Designing a minibinder against a Cytophagales restriction endonuclease subunit R

The target was restriction endonuclease subunit R from Cytophagales, possibly a single domain of it. The site was a largely hydrophobic surface formed by helices and neighbouring strands, and the binder was a helical protein of 74 residues. All structures and binding outcomes here were computed rather than measured.

Target sequence: MLIYSQITFQELRHRFGITVENESFLPPVTPVALPDWLRAYLAINQLSPALAKSEKAVSEMLIAPVLSAVKENNLDKIALFSGEALTLPGELSGICDFIIAANPKAFLPEPPIMVLVEAKRQDLYSGIPQCVGEMLAARSTNERVNIDFDAVYGCVTTGNEWLFLQLNGNRAITDPTILYYPELEKVLGVFQWIISQFTVKSAEIRAK

Starting binder: MKKRKRKVTKEEIKIIKEFKEKSVEILKKNDGSILVYFRDFPRFYKLLKELGLTEEEIIKYLKEFVELMEELRQ

Co-folded model of the target and the binder:
Amino acid sequence: MLIYSQITFQELRHRFGITVENESFLPPVTPVALPDWLRAYLAINQLSPALAKSEKAVSEMLIAPVLSAVKENNLDKIALFSGEALTLPGELSGICDFIIAANPKAFLPEPPIMVLVEAKRQDLYSGIPQCVGEMLAARSTNERVNIDFDAVYGCVTTGNEWLFLQLNGNRAITDPTILYYPELEKVLGVFQWIISQFTVKSAEIRAK
Amino acid sequence: MKKRKRKVTKEEIKIIKEFKEKSVEILKKNDGSILVYFRDFPRFYKLLKELGLTEEEIIKYLKEFVELMEELRQ
């Protein structure tokens, strides 16, 4: 059994049959305004010299507040988790930096799991295989309860750079558009678009 | 937003202190969860705004709250 940090592009291809390709999948997104508290927090963070020092600091002081704003905008639709385990039984396991899932009242990540966010200090590319592995585990979790969405999404981010991924079939796709810190309203817009892909589907499932 | 014409009162300082103490208690009960912290940070921001503090005062108290979090999570 591998842990997510050990996954390579070769293992994705040869062990899991997953190709990783660079291809546009994001629509033109509607930017979502930053809430005032987030703007205040980020302004304070830019005055803190500790932020750029470690992956943990980036994750906690930059990525977590952005994702908490996403959660705040979707209180009745999603739950946000940090540092929770996901497993692809017999194959992959490990701690996921952040998980967005559809059940807002869940104590642990429950299907449908929507987005896996992988925090990196500098090197986005090293995070891609890890994020795809987490997305594979999330898809497996969704399938176990007969939830059949077209895709599971991912994000690899340094807090300054935000790279989005889609896993559909045997294809993991990185969007060529990397969003940057000054474009956080667009980052929120992408998360909002992703969440909308699941909330329409979830309503259809419940009606059956 | 209302421009503040007076200094922070002793009563306002007490309210701010009580919020921070409660937030520390909750954070400790949840093993320092960063997501619990970011539940309380917007609430603290809202409290400071409702007290009518100046933007400079709000930033000051927000910075103290951030530093408190860093200490608790180290």

The binder's second helix lay across the target's Trp37, Tyr41 and Ala64 and reached the strand residues Leu80 to Ser82. Its third helix ran past the target's Ile44, Met61 and Glu60. Each round mutated the best design so far, the parent sequence.

The first round combined L35Y and K63F. The binder's Leu35 had rested on the target's Leu80, Phe81 and Ser82, and its Lys63 on Ile44. Predicted binding after these mutations was far weaker. The variant could not be placed reliably on the target. A buried tyrosine hydroxyl or a poorly fitting ring at 63 might have been responsible, but the two could not be separated.

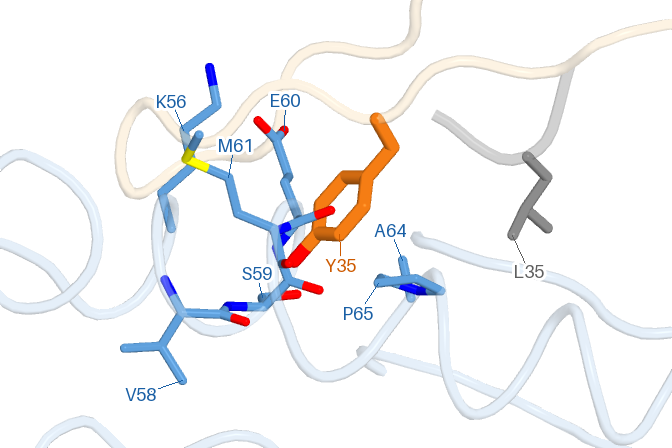
L35Y laid onto the earlier design's pose near target Glu60, Met61, Ala64 and Pro65, with the old side chain gray, the new one orange and target residues blue. The close-ups each come from a single predicted structure, whose polar contacts are dashed; some don't hold up in repeat predictions, and the text doesn't count them.

Round two paired F41N with F44L. The binder's Phe41 had packed against the target's Trp37 and Tyr41, while Phe44 had no consistent target contact. Modelled binding suffered badly, and no dependable pose emerged. Polar asparagine was plausibly a poor partner for two aromatic rings, although losing Phe44 could also have disturbed the binder's fold.

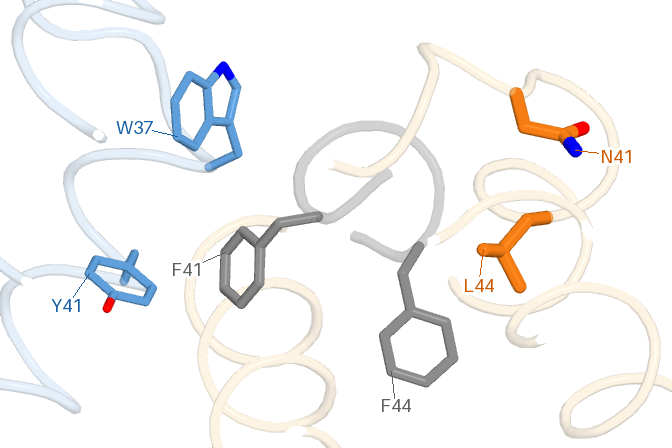
F41N and F44L laid onto the earlier design's pose, with target Trp37 and Tyr41.

Round three evaluated P42I, where the binder's proline had touched the target's Trp37. This variant was predicted to bind more strongly and became the parent sequence. Ile42 kept that contact, and the binder's Lys46 gained a salt bridge to the target's Glu72. Proline lacks the amide hydrogen needed for helical hydrogen bonding, so replacing it probably made the helix more regular.

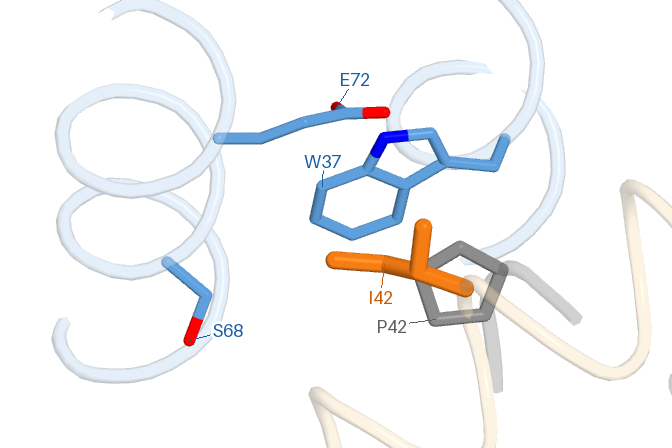
P42I with target Trp37, Ser68 and Glu72.

Round four introduced L62H at a binder leucine that lay against the target's Ile44. The variant fell far short of the parent sequence in predicted binding. His62 only grazed Ile44, and the binder's Lys63 lost its contact there, though other contacts formed. A polar imidazole likely suited this aliphatic patch poorly.

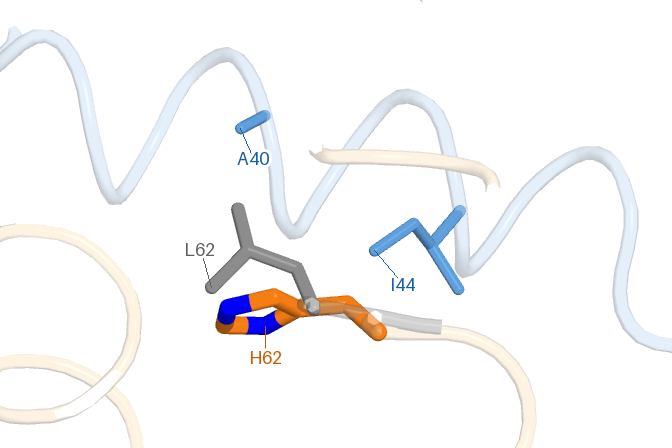
L62H with target Ala40 and Ile44.

Round five made F41L and I42L. Both binder residues had touched the target's Trp37, and Phe41 also met Tyr41. Computed affinity roughly matched that of the parent sequence, which was kept. The leucines preserved those contacts, and Leu42 also reached the target's Glu72. Position 41 apparently did not require an aromatic ring.

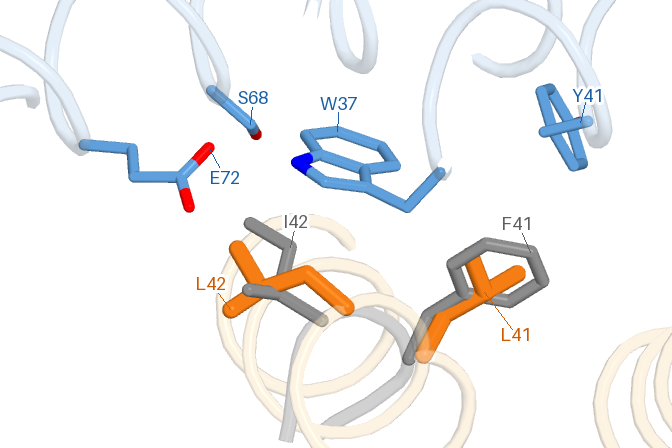
F41L and I42L with target Trp37, Tyr41, Ser68 and Glu72.

Round six tried I42V, shortening the binder side chain on the target's Trp37. Predicted binding afterwards was about the same, and the mutation was not retained. Val42 touched both Trp37 and Glu72, suggesting that a smaller aliphatic residue was enough.

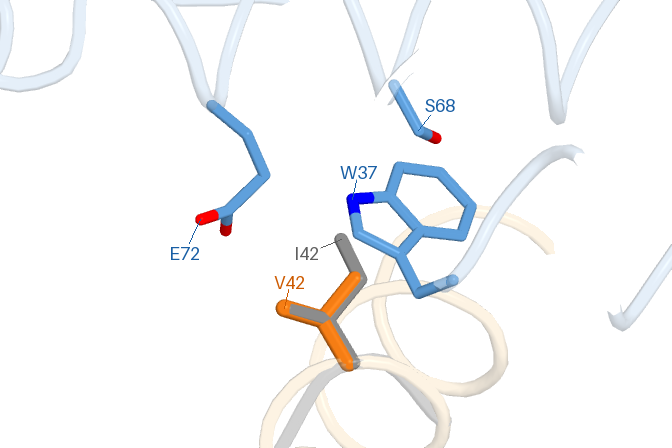
I42V with target Trp37, Ser68 and Glu72.

Round seven combined I42V with Y45V. The binder's Ile42 had contacted the target's Trp37, and its Tyr45 had covered Asp36 and Trp37. Modelled binding deteriorated sharply, leaving no reliable pose. Since I42V alone had been neutral, the loss pointed to Y45V. Valine was probably too short to cover the surface that the tyrosine ring had.

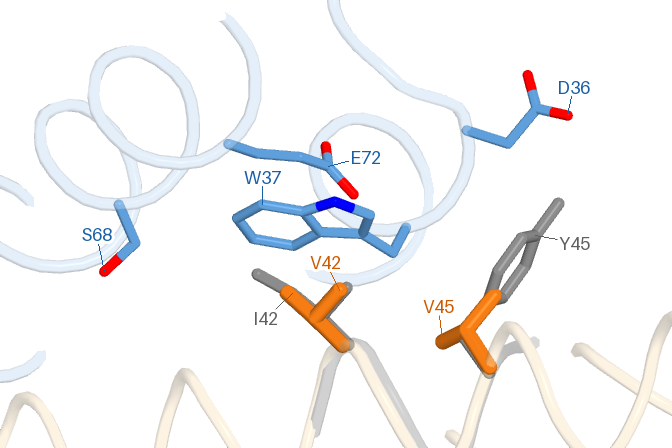
I42V and Y45V with target Asp36, Trp37, Ser68 and Glu72.

Round eight tested F41I at the binder ring lying against the target's Trp37 and Tyr41. This binder was expected to bind about as strongly as the parent sequence, which stayed in place. Ile41 made only marginal contact with either residue, but the binder's Tyr37 now packed on the target's Tyr41 and its Phe38 on the target's Trp37. These neighbours may have compensated.

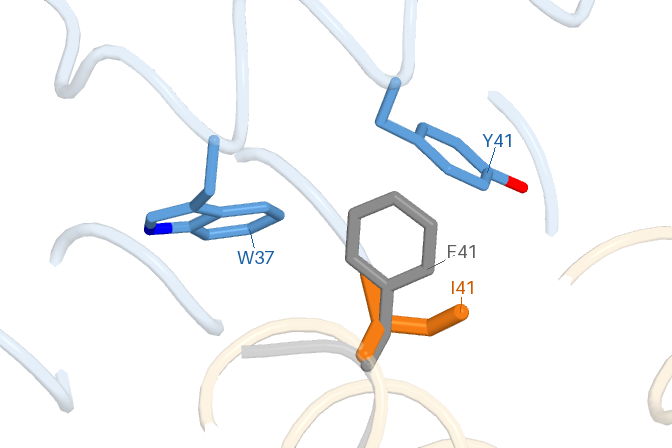
F41I with target Trp37 and Tyr41.

Round nine brought together L35F and F41L. The binder's Leu35 had sat on the target's Leu80, Phe81 and Ser82, and its Phe41 on Trp37 and Tyr41. The variant outperformed the parent sequence in predicted binding, and both mutations were carried forward. Phe35 kept the strand contacts and added the target's Ala64, Leu67 and Phe98, while Leu41 retained its predecessor's partners. Fuller filling of the hydrophobic pocket between helix and strands was the likeliest explanation, since F41L had appeared in a neutral pair earlier, but L35F was never tested alone.

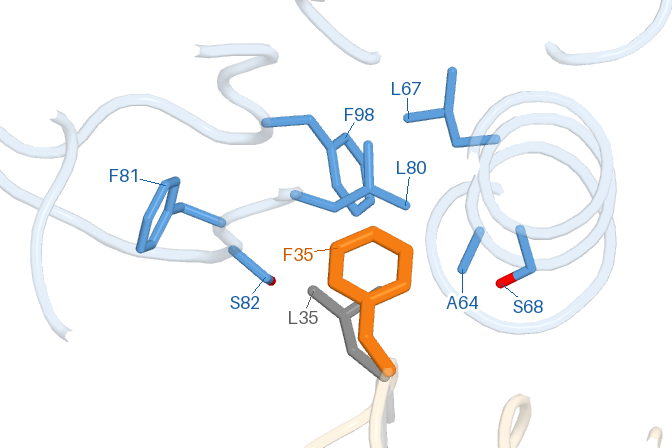
L35F with target Ala64, Leu67, Leu80, Phe81, Ser82 and Phe98.

Round ten made I59V and L62M. Both binder residues had contacted the target's Ala40, with Leu62 also on Ile44. Computed affinity was essentially level with the parent sequence, so neither was adopted. Val59 just brushed the target's Ile44, and Met62 lightly met Trp37 and Ile44. Methionine's contact was faint, as histidine's had been, so nonpolar character seemed to matter more at 62 than tight packing.

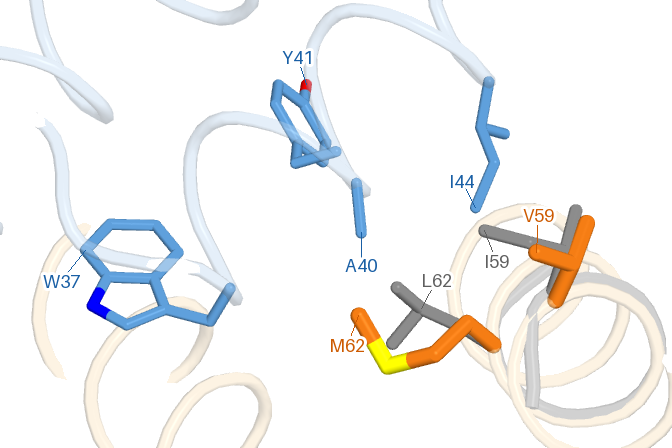
I59V and L62M with target Trp37, Ala40, Tyr41 and Ile44.

Round eleven paired I42F with E70I. The binder's Ile42 had packed on the target's Trp37, and its Glu70 had hydrogen-bonded to Tyr41. Predicted binding after this pair was much weaker. Phe42 still touched Trp37, and Ile70 lay against the target's Met61, but the hydrogen bond was gone, as was the salt bridge from the binder's Lys46 to Glu72. Crowding at 42, the missing carboxylate at 70, or both could have caused the drop.

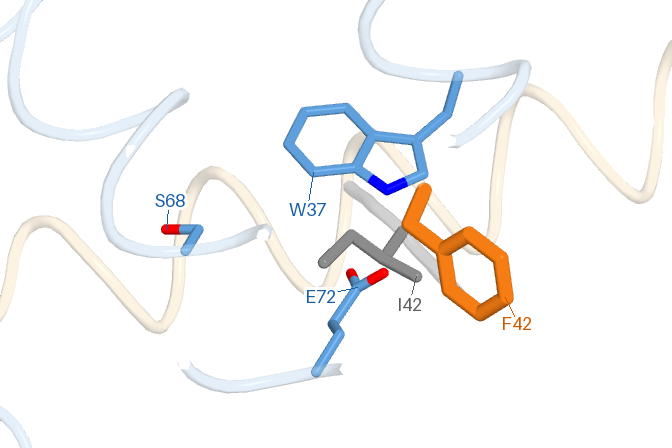
I42F with target Trp37, Ser68 and Glu72.

Round twelve introduced R73Y, at the binder arginine that formed a salt bridge with the target's Glu60. Modelled binding suffered. Tyr73 only skimmed the target's Lys56 and Glu60, and its neutral ring presumably could not replace the charge pairing.

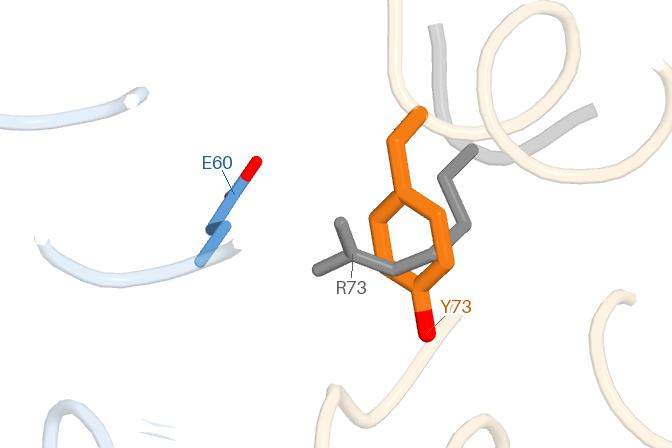
R73Y with target Glu60.

Round thirteen evaluated I59V with L68R. The binder's Ile59 had touched the target's Ala40, whereas Leu68 made no lasting contact. The variant was predicted to bind about as well as the parent sequence and was not taken forward. Val59 again grazed the target's Ile44, and Arg68 stayed clear of the interface, which probably explained why its charge was tolerated.

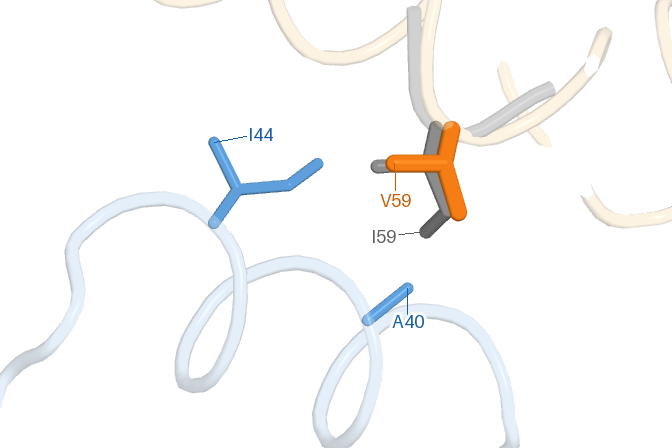
I59V with target Ala40 and Ile44.

Round fourteen combined E18K and L62M. The binder's Glu18, on the first helix, had no steady partner on the target, and Leu62 packed against Ala40 and Ile44. This variant roughly equalled the parent sequence in predicted binding and did not replace it. Lys18 remained out of contact, and Met62 again sat loosely by the target's Trp37 and Ile44, consistent with a forgiving nonpolar position.

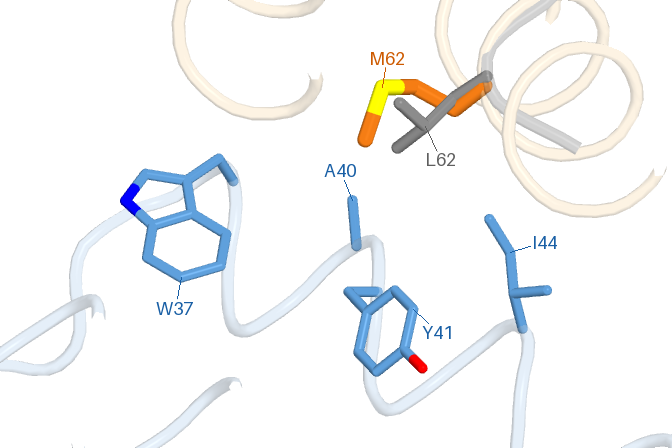
L62M with target Trp37, Ala40, Tyr41 and Ile44.

Round fifteen made L41A, trimming the binder leucine on the target's Trp37 and Tyr41. Computed affinity fell far below that of the parent sequence. Ala41 held no steady target contact, and the binder's Ile34 lost its packing on Ala64. Phenylalanine, leucine and isoleucine had all served at 41, so a methyl group probably left too much space unfilled.

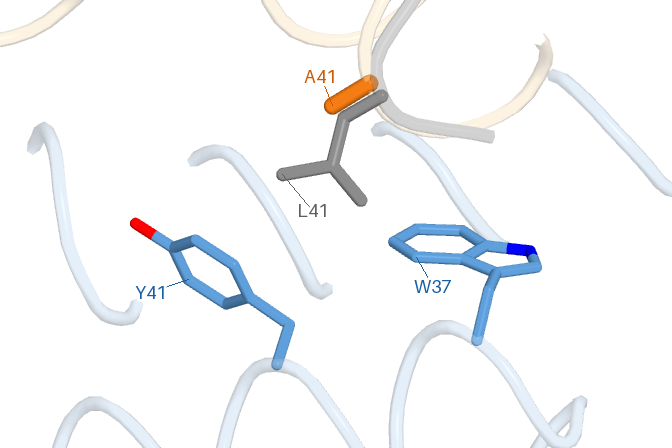
L41A with target Trp37 and Tyr41.

The best design overall came from round nine and carried L35F, F41L and P42I. Its interface was modelled with confidence, and it was predicted to bind far better than the starting binder.

Final binder: MKKRKRKVTKEEIKIIKEFKEKSVEILKKNDGSIFVYFRDLIRFYKLLKELGLTEEEIIKYLKEFVELMEELRQ

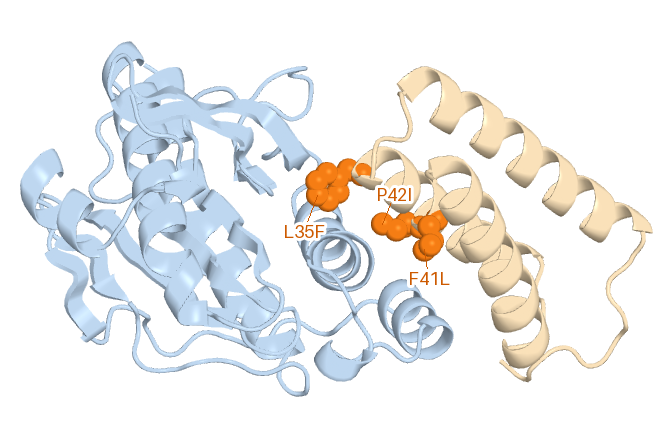
The final complex, with the target pale blue, the binder pale orange and the side chains that differ from the start as orange spheres.

For this target, the predictions favored a hydrophobic face on the binder's second helix. That meant phenylalanine at 35 in the pocket around the target's Leu67, Phe81 and Phe98, a sizeable nonpolar residue at 41 against Trp37 and Tyr41, an aliphatic residue at 42, and tyrosine at 45 over Asp36 and Trp37. The binder's Ile34 and Phe38 also packed at the interface but were never varied. On the third helix, the models favored leucine or methionine at 62 near the target's Ile44 and arginine at 73 opposite Glu60. The best design also paired its Lys46 with the target's Glu72 and its Glu70 with Tyr41, though neither contact was tested alone.

The predictions argued against alanine at 41, proline at 42, valine at 45, histidine at 62 and tyrosine at 73. The pairs L35Y with K63F, F41N with F44L, and I42F with E70I were also disfavored, without showing which member was responsible.